Editing a nanobody against exodeoxyribonuclease III

The target was exodeoxyribonuclease III from Betaproteobacteria.

Target sequence: MPKIVSANLNGIRSAAKKGFFEWLQKEAPDFVCVQELKAQAADMTEDFLAPAGYVGHFHYAQKKGYSGVGVYSRRQPDSVRIGFGNTEFDDEGRYVECDYGDLTVISVFGRSCCWLF

Starting nanobody, numbered sequentially: EVQLVESGGGLVQPGGSLRLSCAASGRTSSIDAAGWYRQAPGKGRELVAGIRWSSGSTGYADSVKGRFTISRDNAKNTLYLQMNSLRPEDTAVYYCAFLFVSSSEFGIIIERYWGQGTLVTVSS

The predicted pose of the binder on its target:
């Protein structure tokens, strides 16, 4: 079974300073869903986009320092869907879906037990 | 470190009952929620029932409402599924899953752990 972890970061730049990427290398989960990036594409360094051994896919908010979700994984997905498919709701960076054929990993903003219900 | 041990599967006739159990051990963090999934041959894994650990609030797939009951024992860290009025279409491998929540310096981490699965066969 793959090891899938969800992490609410409260800012990816802050999380980097607090050891998130060191944790990622040490724990080496197969998939990590991240929330609360609080960064836009221009704020993302190569180390954030593709930390060693991982590829990343992200949905950024249009508002700076706000929201944003992503998926880190050890293999390239077959397809990626960014957003819910409705432009009225997709400005807030709340949804990225990575399909790997044998499984689908979704990072979505919000408190949720829906992935169990 | 975290281990989930499932039991209670088997062969049963239509209309029969089974009770599944899943005991969590080696836990180092809080349980947020737990649930049962099933996977029939050639199908994807589907959620059957879930329970929020602290409140005991439950939810069920439409296909099992009124027949299955999820419950837990907080003292034993054990999840249960009472399956009544079983049908051939309930035949599947049943998996328990636990969500553990912990805090770190950089944020809140939620991890899902899976059991190994227990086979339920409903056949005459």
């Amino acid at each position: 079974m793959p090891k899938i972890v969800s992490a609410n970061l409260n800012g990816i730049r802050s999380a980097a300073k607090k050891g998130f990427f060191e944790w990622l290398q040490k724990e080496a989960p197969d998939f990590v869903c991240v929330q609360e990036l609080k960064a836009q594409a221009a704020d993302m360094t190569e180390d954030f986009l593709a930390p060693a051994g991982y590829v990343g896919h992200f949905h950024y908010a249009q508002k700076k320092g706000y929201s944003g979700v992503g998926v880190y994984s050890r293999r390239q997905p077959d397809s990626v869907r960014i957003g819910f498919g409705n432009t009225e709701f997709d400005d807030e960076g709340r949804y990225v879906e990575c399909d790997y054929g044998d499984l689908t990993v979704i990072s979505v903003f919000g408190r949720s037990c829906c992935w169990l219900f | 470190e975290v281990q989930l041990v499932e039991s209670g599967g088997g062969l049963v006739q239509p209309g029969g009952s089974l009770r599944l159990s899943c005991a969590a051990s080696g836990r180092t963090s809080s349980i947020d929620a737990a649930g049962w999934y099933r996977q029939a041959p050639g199908k994807g894994r589907e959620l059957v029932a879930g329970i929020r650990w602290s409140s005991g609030s439950t939810g069920y797939a439409d296909s099992v409402k009124g027949r299955f009951t999820i419950s837990r024992d907080n003292a034993k860290n054990t999840l249960y599924l009472q399956m009544n009025s079983l049908r051939p279409e309930d035949t599947a491998v049943y998996y328990c899953a636990f969500l553990f929540v912990s805090s770190s310096e950089f944020g809140i981490i939620i991890e899902r752990y899976w059991g190994q699965g227990t086979l339920v066969t409903v056949s005459s």

All structures and binding effects described here were computed, not measured.

The first variant was Gly50Phe/Leu99Gly/Ile109Val/Ile110Val. In the starting design, which served as the baseline, Gly50 in CDR2 grazed target Phe117. In CDR3, Leu99 lay against target Trp115 and Leu116, Ile109 met target Trp23, and Ile110 made a backbone hydrogen bond with target Ser6. Under this variant, interaction was predicted to be strongly disfavoured. No reliable pose emerged, so the cause was uncertain, but trimming three hydrophobic side chains may have removed useful packing. The edits were dropped.

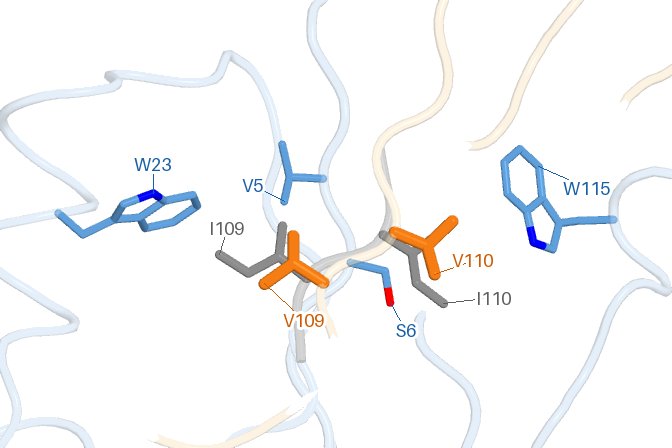
Ile110Val and Ile109Val overlaid on the baseline pose near target Val5, Ser6, Trp23 and Trp115, with old side chains gray, new ones orange and target residues blue. In every panel, a dashed line is a polar contact in that particular model; the discussion ignores those that don't recur across predictions.

Ala33Pro/Ala34Ser changed CDR1, where Ala33 brushed target Leu116 and Ala34 had no steady partner. With this variant on the binder, predicted affinity decreased relative to the baseline, which stayed in place. The binder could not be placed with confidence, and the sparse original contacts did not explain the loss.

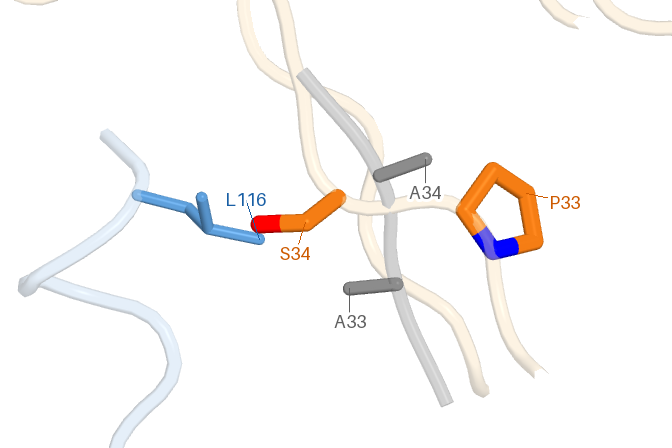
Ala33Pro and Ala34Ser overlaid on the baseline pose, with target Leu116.

Leu99Arg/Ile109Arg replaced the CDR3 leucine lying on target Trp115 and Leu116 and the isoleucine lying on target Trp23. Modelling suggested that, upon these edits, the binder lost affinity, and neither was kept. There was no dependable structure to inspect. Burying a charge without a partner is costly, so these hydrophobic surfaces may have suited arginine poorly.

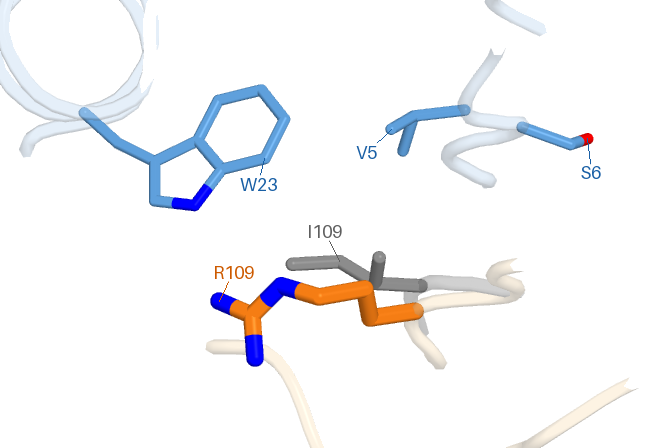
Ile109Arg overlaid on the baseline pose, with target Val5, Ser6 and Trp23.

Phe106Met/Ile108Val also lay in CDR3. Phe106 nestled among target Ala15, Gly19, Phe20 and Trp23, a largely helical patch, while the backbone of Ile108 bonded to that of target Asn8. With these edits, affinity was expected to fall sharply, and the baseline stood. No convincing pose was found. Flexible methionine may have been a poor substitute for a flat, rigid ring, although the valine could also have contributed.

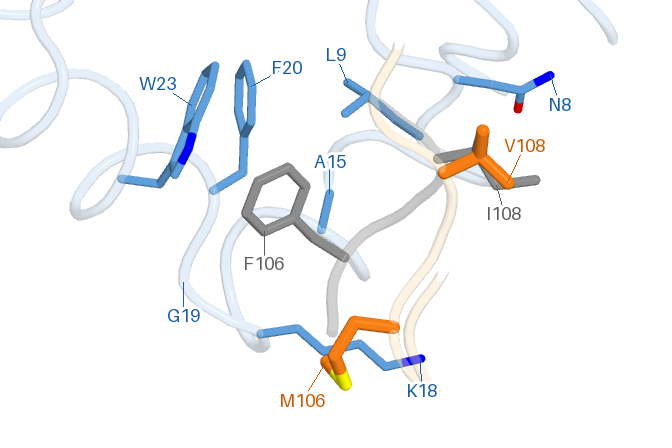
Phe106Met and Ile108Val overlaid on the baseline pose, with target Asn8, Ala15, Phe20 and Trp23.

Gly59Leu/Arg112Leu altered a CDR2 glycine that skimmed target Phe117 and a CDR3 arginine that rested on target Trp115. When assessed, the binder was predicted to outperform the baseline, and both edits were carried forward. Leu112 kept the Trp115 contact, packed against target Ile4 and formed a backbone hydrogen bond with it, extending the pairing between CDR3 and the target strand. Leu59 had no steady contact.

Elsewhere, binder Tyr37 rearranged its hydrogen bond to target Trp115 and joined binder Arg45 against target Phe117, which binder Leu47 left. Binder Leu99 lost target Leu116. A nonpolar side chain fitting against Ile4 and Trp115 seemed the likeliest source of the gain, though the two edits were not separated.

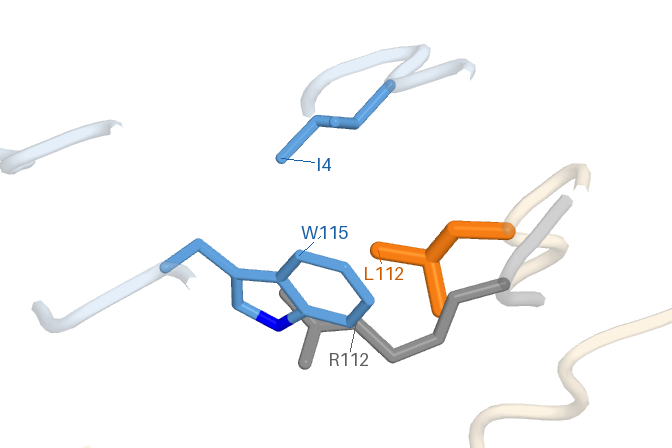
Arg112Leu with target Ile4 and Trp115.

Arg52Lys/Phe106Leu/Ile108Phe/Leu112Ser changed a CDR2 arginine close to the like-charged target Arg111, along with the CDR3 residues meeting the target's helical patch, Asn8, and Ile4 and Trp115, respectively. Under this variant, modelled interaction was heavily disfavoured, and the edits were discarded. The pose was uncertain. Lysine preserved the positive charge at 52, while the smaller residues at 106 and 112 plausibly gave up hydrophobic packing.

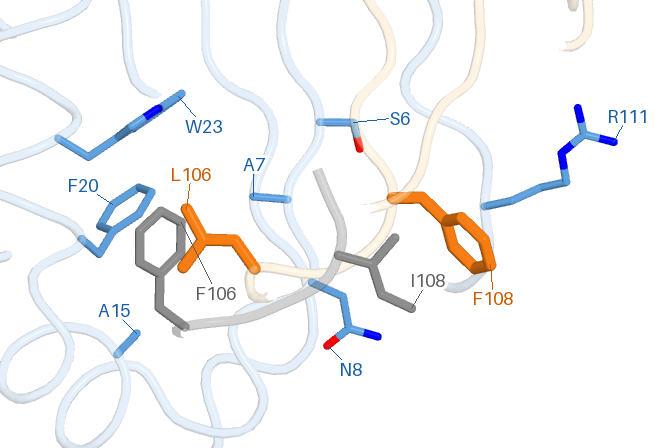
Phe106Leu and Ile108Phe with target Asn8, Ala15, Phe20, Trp23 and Arg111.

Phe106Val/Leu112Ile replaced the ring in the helical patch and the leucine against target Ile4 and Trp115. With this pair on the binder, computed affinity dropped far below that of the baseline, which was retained. No trustworthy pose resulted. Both new residues were hydrophobic, which suggested that size and shape mattered too: valine is much smaller than phenylalanine, and isoleucine branches closer to the backbone than leucine.

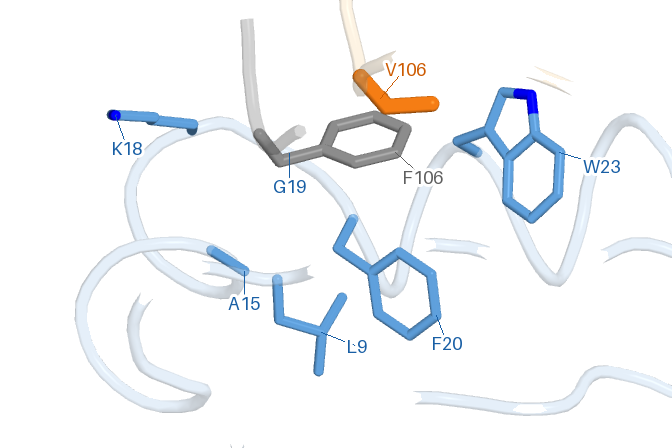
Phe106Val with target Ala15, Gly19, Phe20 and Trp23.

In Ile110Met/Leu112Lys, the outgoing isoleucine had paired with the backbone of target Ser6 and touched target Ser112, and the leucine had held target Ile4 and Trp115. Modelling suggested that the binder lost much of its affinity, so the variant was set aside. CDR3 slid along the target strand by two residues, with Met110 now bonding to target Ile4 and binder Ile108 to target Ser6. Lys112 lay on target Trp115 and Phe117, and binder Arg45 lost target Met1 and Phe117. The new side chains may have favoured a different strand register at the expense of framework contacts.

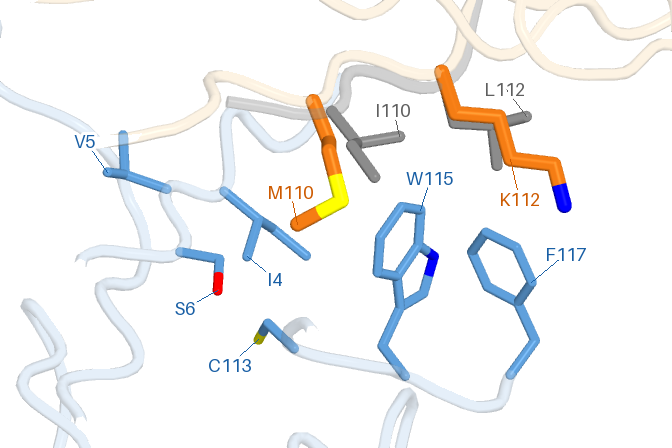
Ile110Met and Leu112Lys with target Ile4, Ser6, Trp115 and Phe117, the old binder overlaid on the new pose.

Asp32Asn/Leu99Asn/Ile108Phe/Ile110Val involved a CDR1 aspartate without steady contacts, the leucine on target Trp115, and the isoleucines paired with target Asn8 and Ser6. With these edits, affinity was expected to decrease, and none was adopted. Both backbone bonds survived, and Phe108 also leaned on Asn8. However, Asn99 scarcely reached Trp115, Val110 lacked the contact with target Ser112, and binder Tyr37 traded its hydrogen bond to Trp115 for packing. Thinner packing at 99 and 110 was a possible cause.

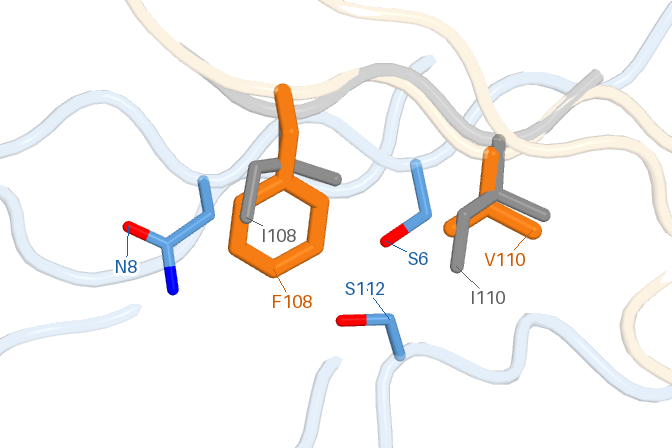
Ile110Val and Ile108Phe with target Ser6, Asn8 and Ser112.

Ile108Glu/Leu112Arg changed the residue paired with target Asn8 and restored arginine where leucine had met target Ile4 and Trp115. On assessment, the binder was predicted to underperform the baseline, which remained unchanged. The pose shifted: the backbone of Glu108 bonded to target Ser6, Arg112 only grazed target Met1, Leu116 and Phe117, and binder Tyr37 and Arg45 lost contacts. Removing leucine's packing on Ile4 may have let the loop slip, leaving the glutamate hard to judge on its own.

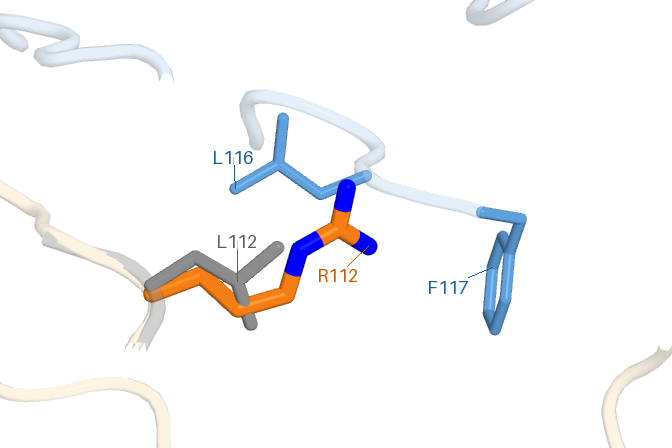
Leu112Arg with target Leu116 and Phe117, the old binder overlaid on the new pose.

In Asp32Tyr/Ala97Tyr/Ile108Glu/Ile109Leu, Asp32 of CDR1 and Ala97 of CDR3 had no steady partners, Ile108 paired with target Asn8, and Ile109 in this baseline touched target Ala7. Under this variant, interaction was predicted to be favoured, and it became the baseline. Glu108 kept the backbone bond to Asn8 while lying against target Arg111 and forming a salt bridge with it. Leu109 touched target Val5, Ala7 and Trp23. Neither tyrosine made a steady contact.

With Leu112 present, the loop apparently stayed in a register that let glutamate reach an opposite charge. That bridge and the packing at 109 offered plausible explanations, but no edit was isolated, and indirect effects of the tyrosines remained possible.

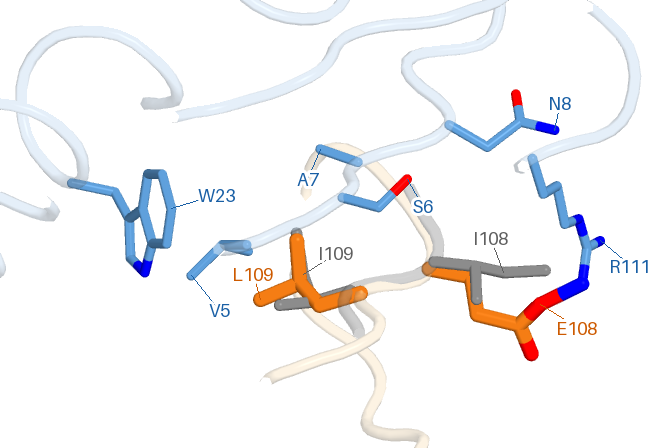
Ile109Leu and Ile108Glu with target Val5, Ala7, Asn8, Trp23 and Arg111.

Leu109Tyr/Leu112Tyr replaced one leucine touching target Val5, Ala7 and Trp23 and another touching target Ile4 and Trp115. With this variant on the binder, predicted affinity decreased steeply, and both leucines were kept. In a shifted pose, Tyr109 gained a hydrogen bond to Trp23 but left Ala7, and Tyr112 merely brushed target Leu116. The salt bridge from binder Glu108 disappeared. The rings were perhaps too bulky for the original arrangement, a cost that a new hydrogen bond did not offset.

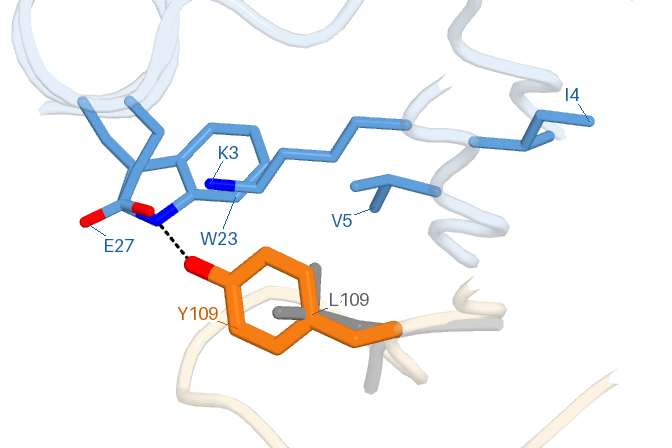
Leu109Tyr with target Val5 and Trp23, the old binder overlaid on the new pose.

Phe106Ala/Glu108Val/Ile110Phe/Leu112Tyr changed alternating CDR3 residues, which met the target at the helical patch, at Asn8 and Arg111, at Ser6, and at Ile4 and Trp115. With these edits, affinity was expected to fall a long way, and the baseline held. No pose was credible. Loss of the ring at 106, loss of the charge at 108 and crowding along the strand were all possible reasons.

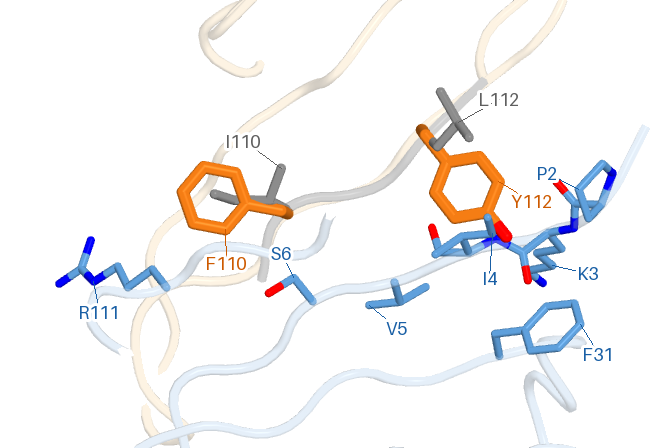
Leu112Tyr and Ile110Phe overlaid on the baseline pose, with target Ile4, Val5, Ser6 and Arg111.

Glu105Asp/Gly107Leu/Glu108Leu/Leu109Ser fell in the same loop. Glu105 and Gly107 lightly touched target Lys18 and Asn8, respectively, Glu108 bridged to target Arg111, and Leu109 sat against target Val5, Ala7 and Trp23. Once assessed, the binder was predicted to fall far short of the baseline and was not retained. Its placement was unresolved, but leucine could not form the salt bridge, and small, polar serine probably covered the hydrophobic surface poorly.

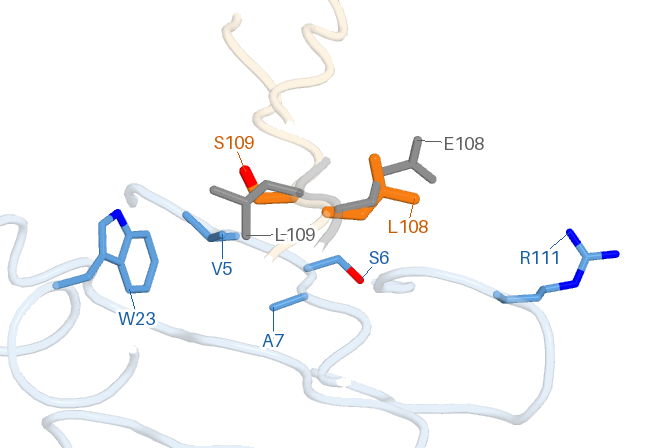
Glu108Leu and Leu109Ser with target Val5, Ala7, Trp23 and Arg111.

Phe106Ala/Gly107Asn/Glu108Trp/Leu112Trp replaced the ring in the helical patch, the glycine beside target Asn8, the partner of target Arg111 and the leucine on target Ile4 and Trp115. Under this variant, computed interaction was greatly disfavoured, so the baseline stayed. Without a reliable pose the reason remained open, but large rings added elsewhere apparently did not make up for the side chains removed.

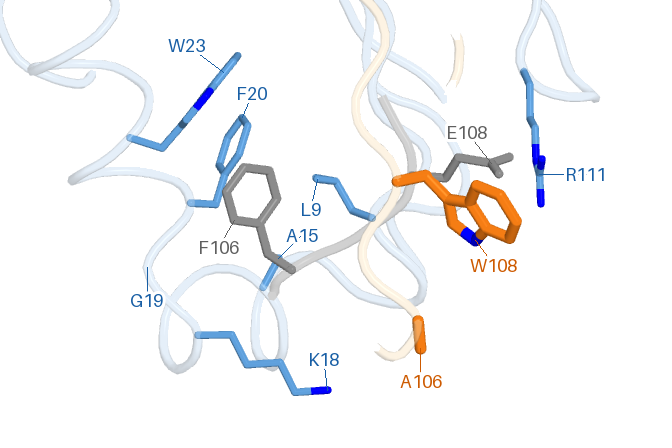
Phe106Ala and Glu108Trp overlaid on the baseline pose, with target Ala15, Phe20, Trp23 and Arg111.

Leu59Gly/Leu99Asp/Leu109Ile/Leu112Arg removed four leucines. Leu59 had no steady contact, Leu99 touched target Trp115, Leu109 met target Val5, Ala7 and Trp23, and Leu112 held target Ile4 and Trp115. Modelling suggested that the binder lost affinity, and the edits were dropped. Ile109 reproduced leucine's contacts, and Gly59 still had no steady partner. Arg112 kept the backbone bond to Ile4 without the packing, Asp99 left Trp115, and binder Phe106 lost target Gly19. Reduced hydrophobic cover over Ile4 and Trp115 was the likely cost.

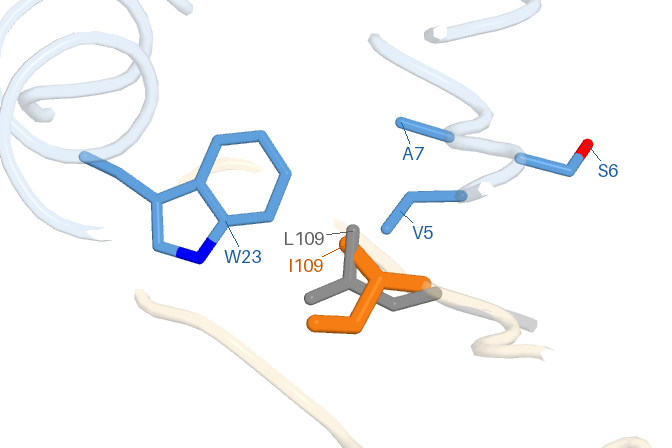
Leu109Ile with target Val5, Ser6, Ala7 and Trp23.

Leu99Asp/Phe106Tyr/Glu108Met/Leu112Val changed the residues that met the target at Trp115, at the helical patch, at Asn8 and Arg111, and at Ile4 and Trp115. With this variant on the binder, predicted affinity decreased greatly relative to the baseline, and it was discarded. No firm pose emerged. Possible causes included a charge beside Trp115, an added hydroxyl in the patch, the missing salt bridge and a shorter side chain at 112.

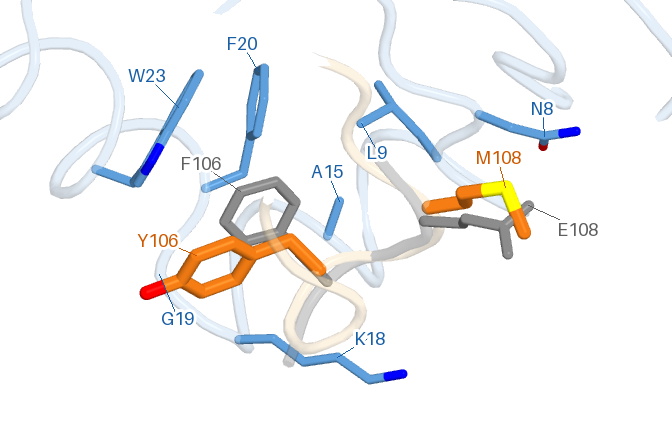
Phe106Tyr and Glu108Met with target Asn8, Ala15, Phe20 and Trp23.

The best design overall carried Asp32Tyr/Gly59Leu/Ala97Tyr/Ile108Glu/Ile109Leu/Arg112Leu. It was predicted to bind far better than the starting nanobody, with moderate confidence in the modelled interface.

Final sequence: EVQLVESGGGLVQPGGSLRLSCAASGRTSSIYAAGWYRQAPGKGRELVAGIRWSSGSTLYADSVKGRFTISRDNAKNTLYLQMNSLRPEDTAVYYCYFLFVSSSEFGELIELYWGQGTLVTVSS

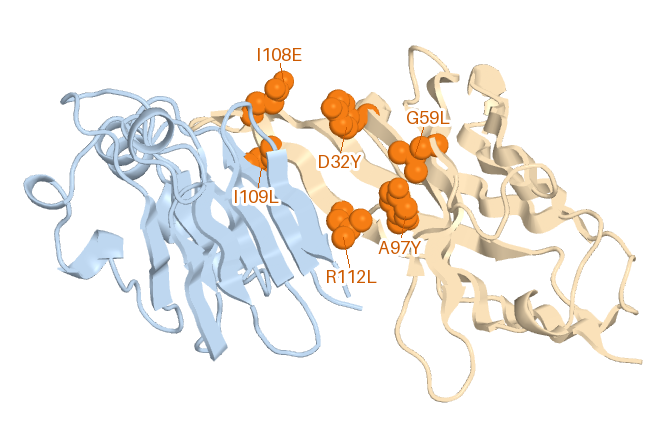
The final complex, with the target pale blue, the binder pale orange and side chains that differ from the start as orange spheres.

The predictions favoured a CDR3 lying along the target strand, with the backbones of binder residues 108, 110 and 112 bonded to target Asn8, Ser6 and Ile4. On that frame they preferred phenylalanine at 106 for the helical patch, glutamate at 108 facing target Arg111, and medium-sized aliphatic side chains elsewhere. These were Leu99 on target Trp115, Leu109 on target Val5, Ala7 and Trp23 (where isoleucine could make the same contacts), Ile110 along the strand, and Leu112 on target Ile4 and Trp115. Binder Glu111 on target Val5, and framework Tyr37, Arg45 and Trp114 around the target's chain ends, completed the interface but were never varied.

The predictions went against every variant that replaced Phe106 or Leu112, even with similar residues, and against those that put glycine or a polar or charged residue at 99. Variants with arginine, serine or tyrosine at 109, or with a shifted strand register, also fared poorly. Because edits always came in groups, these preferences were inferred from combinations and were not established for any single position.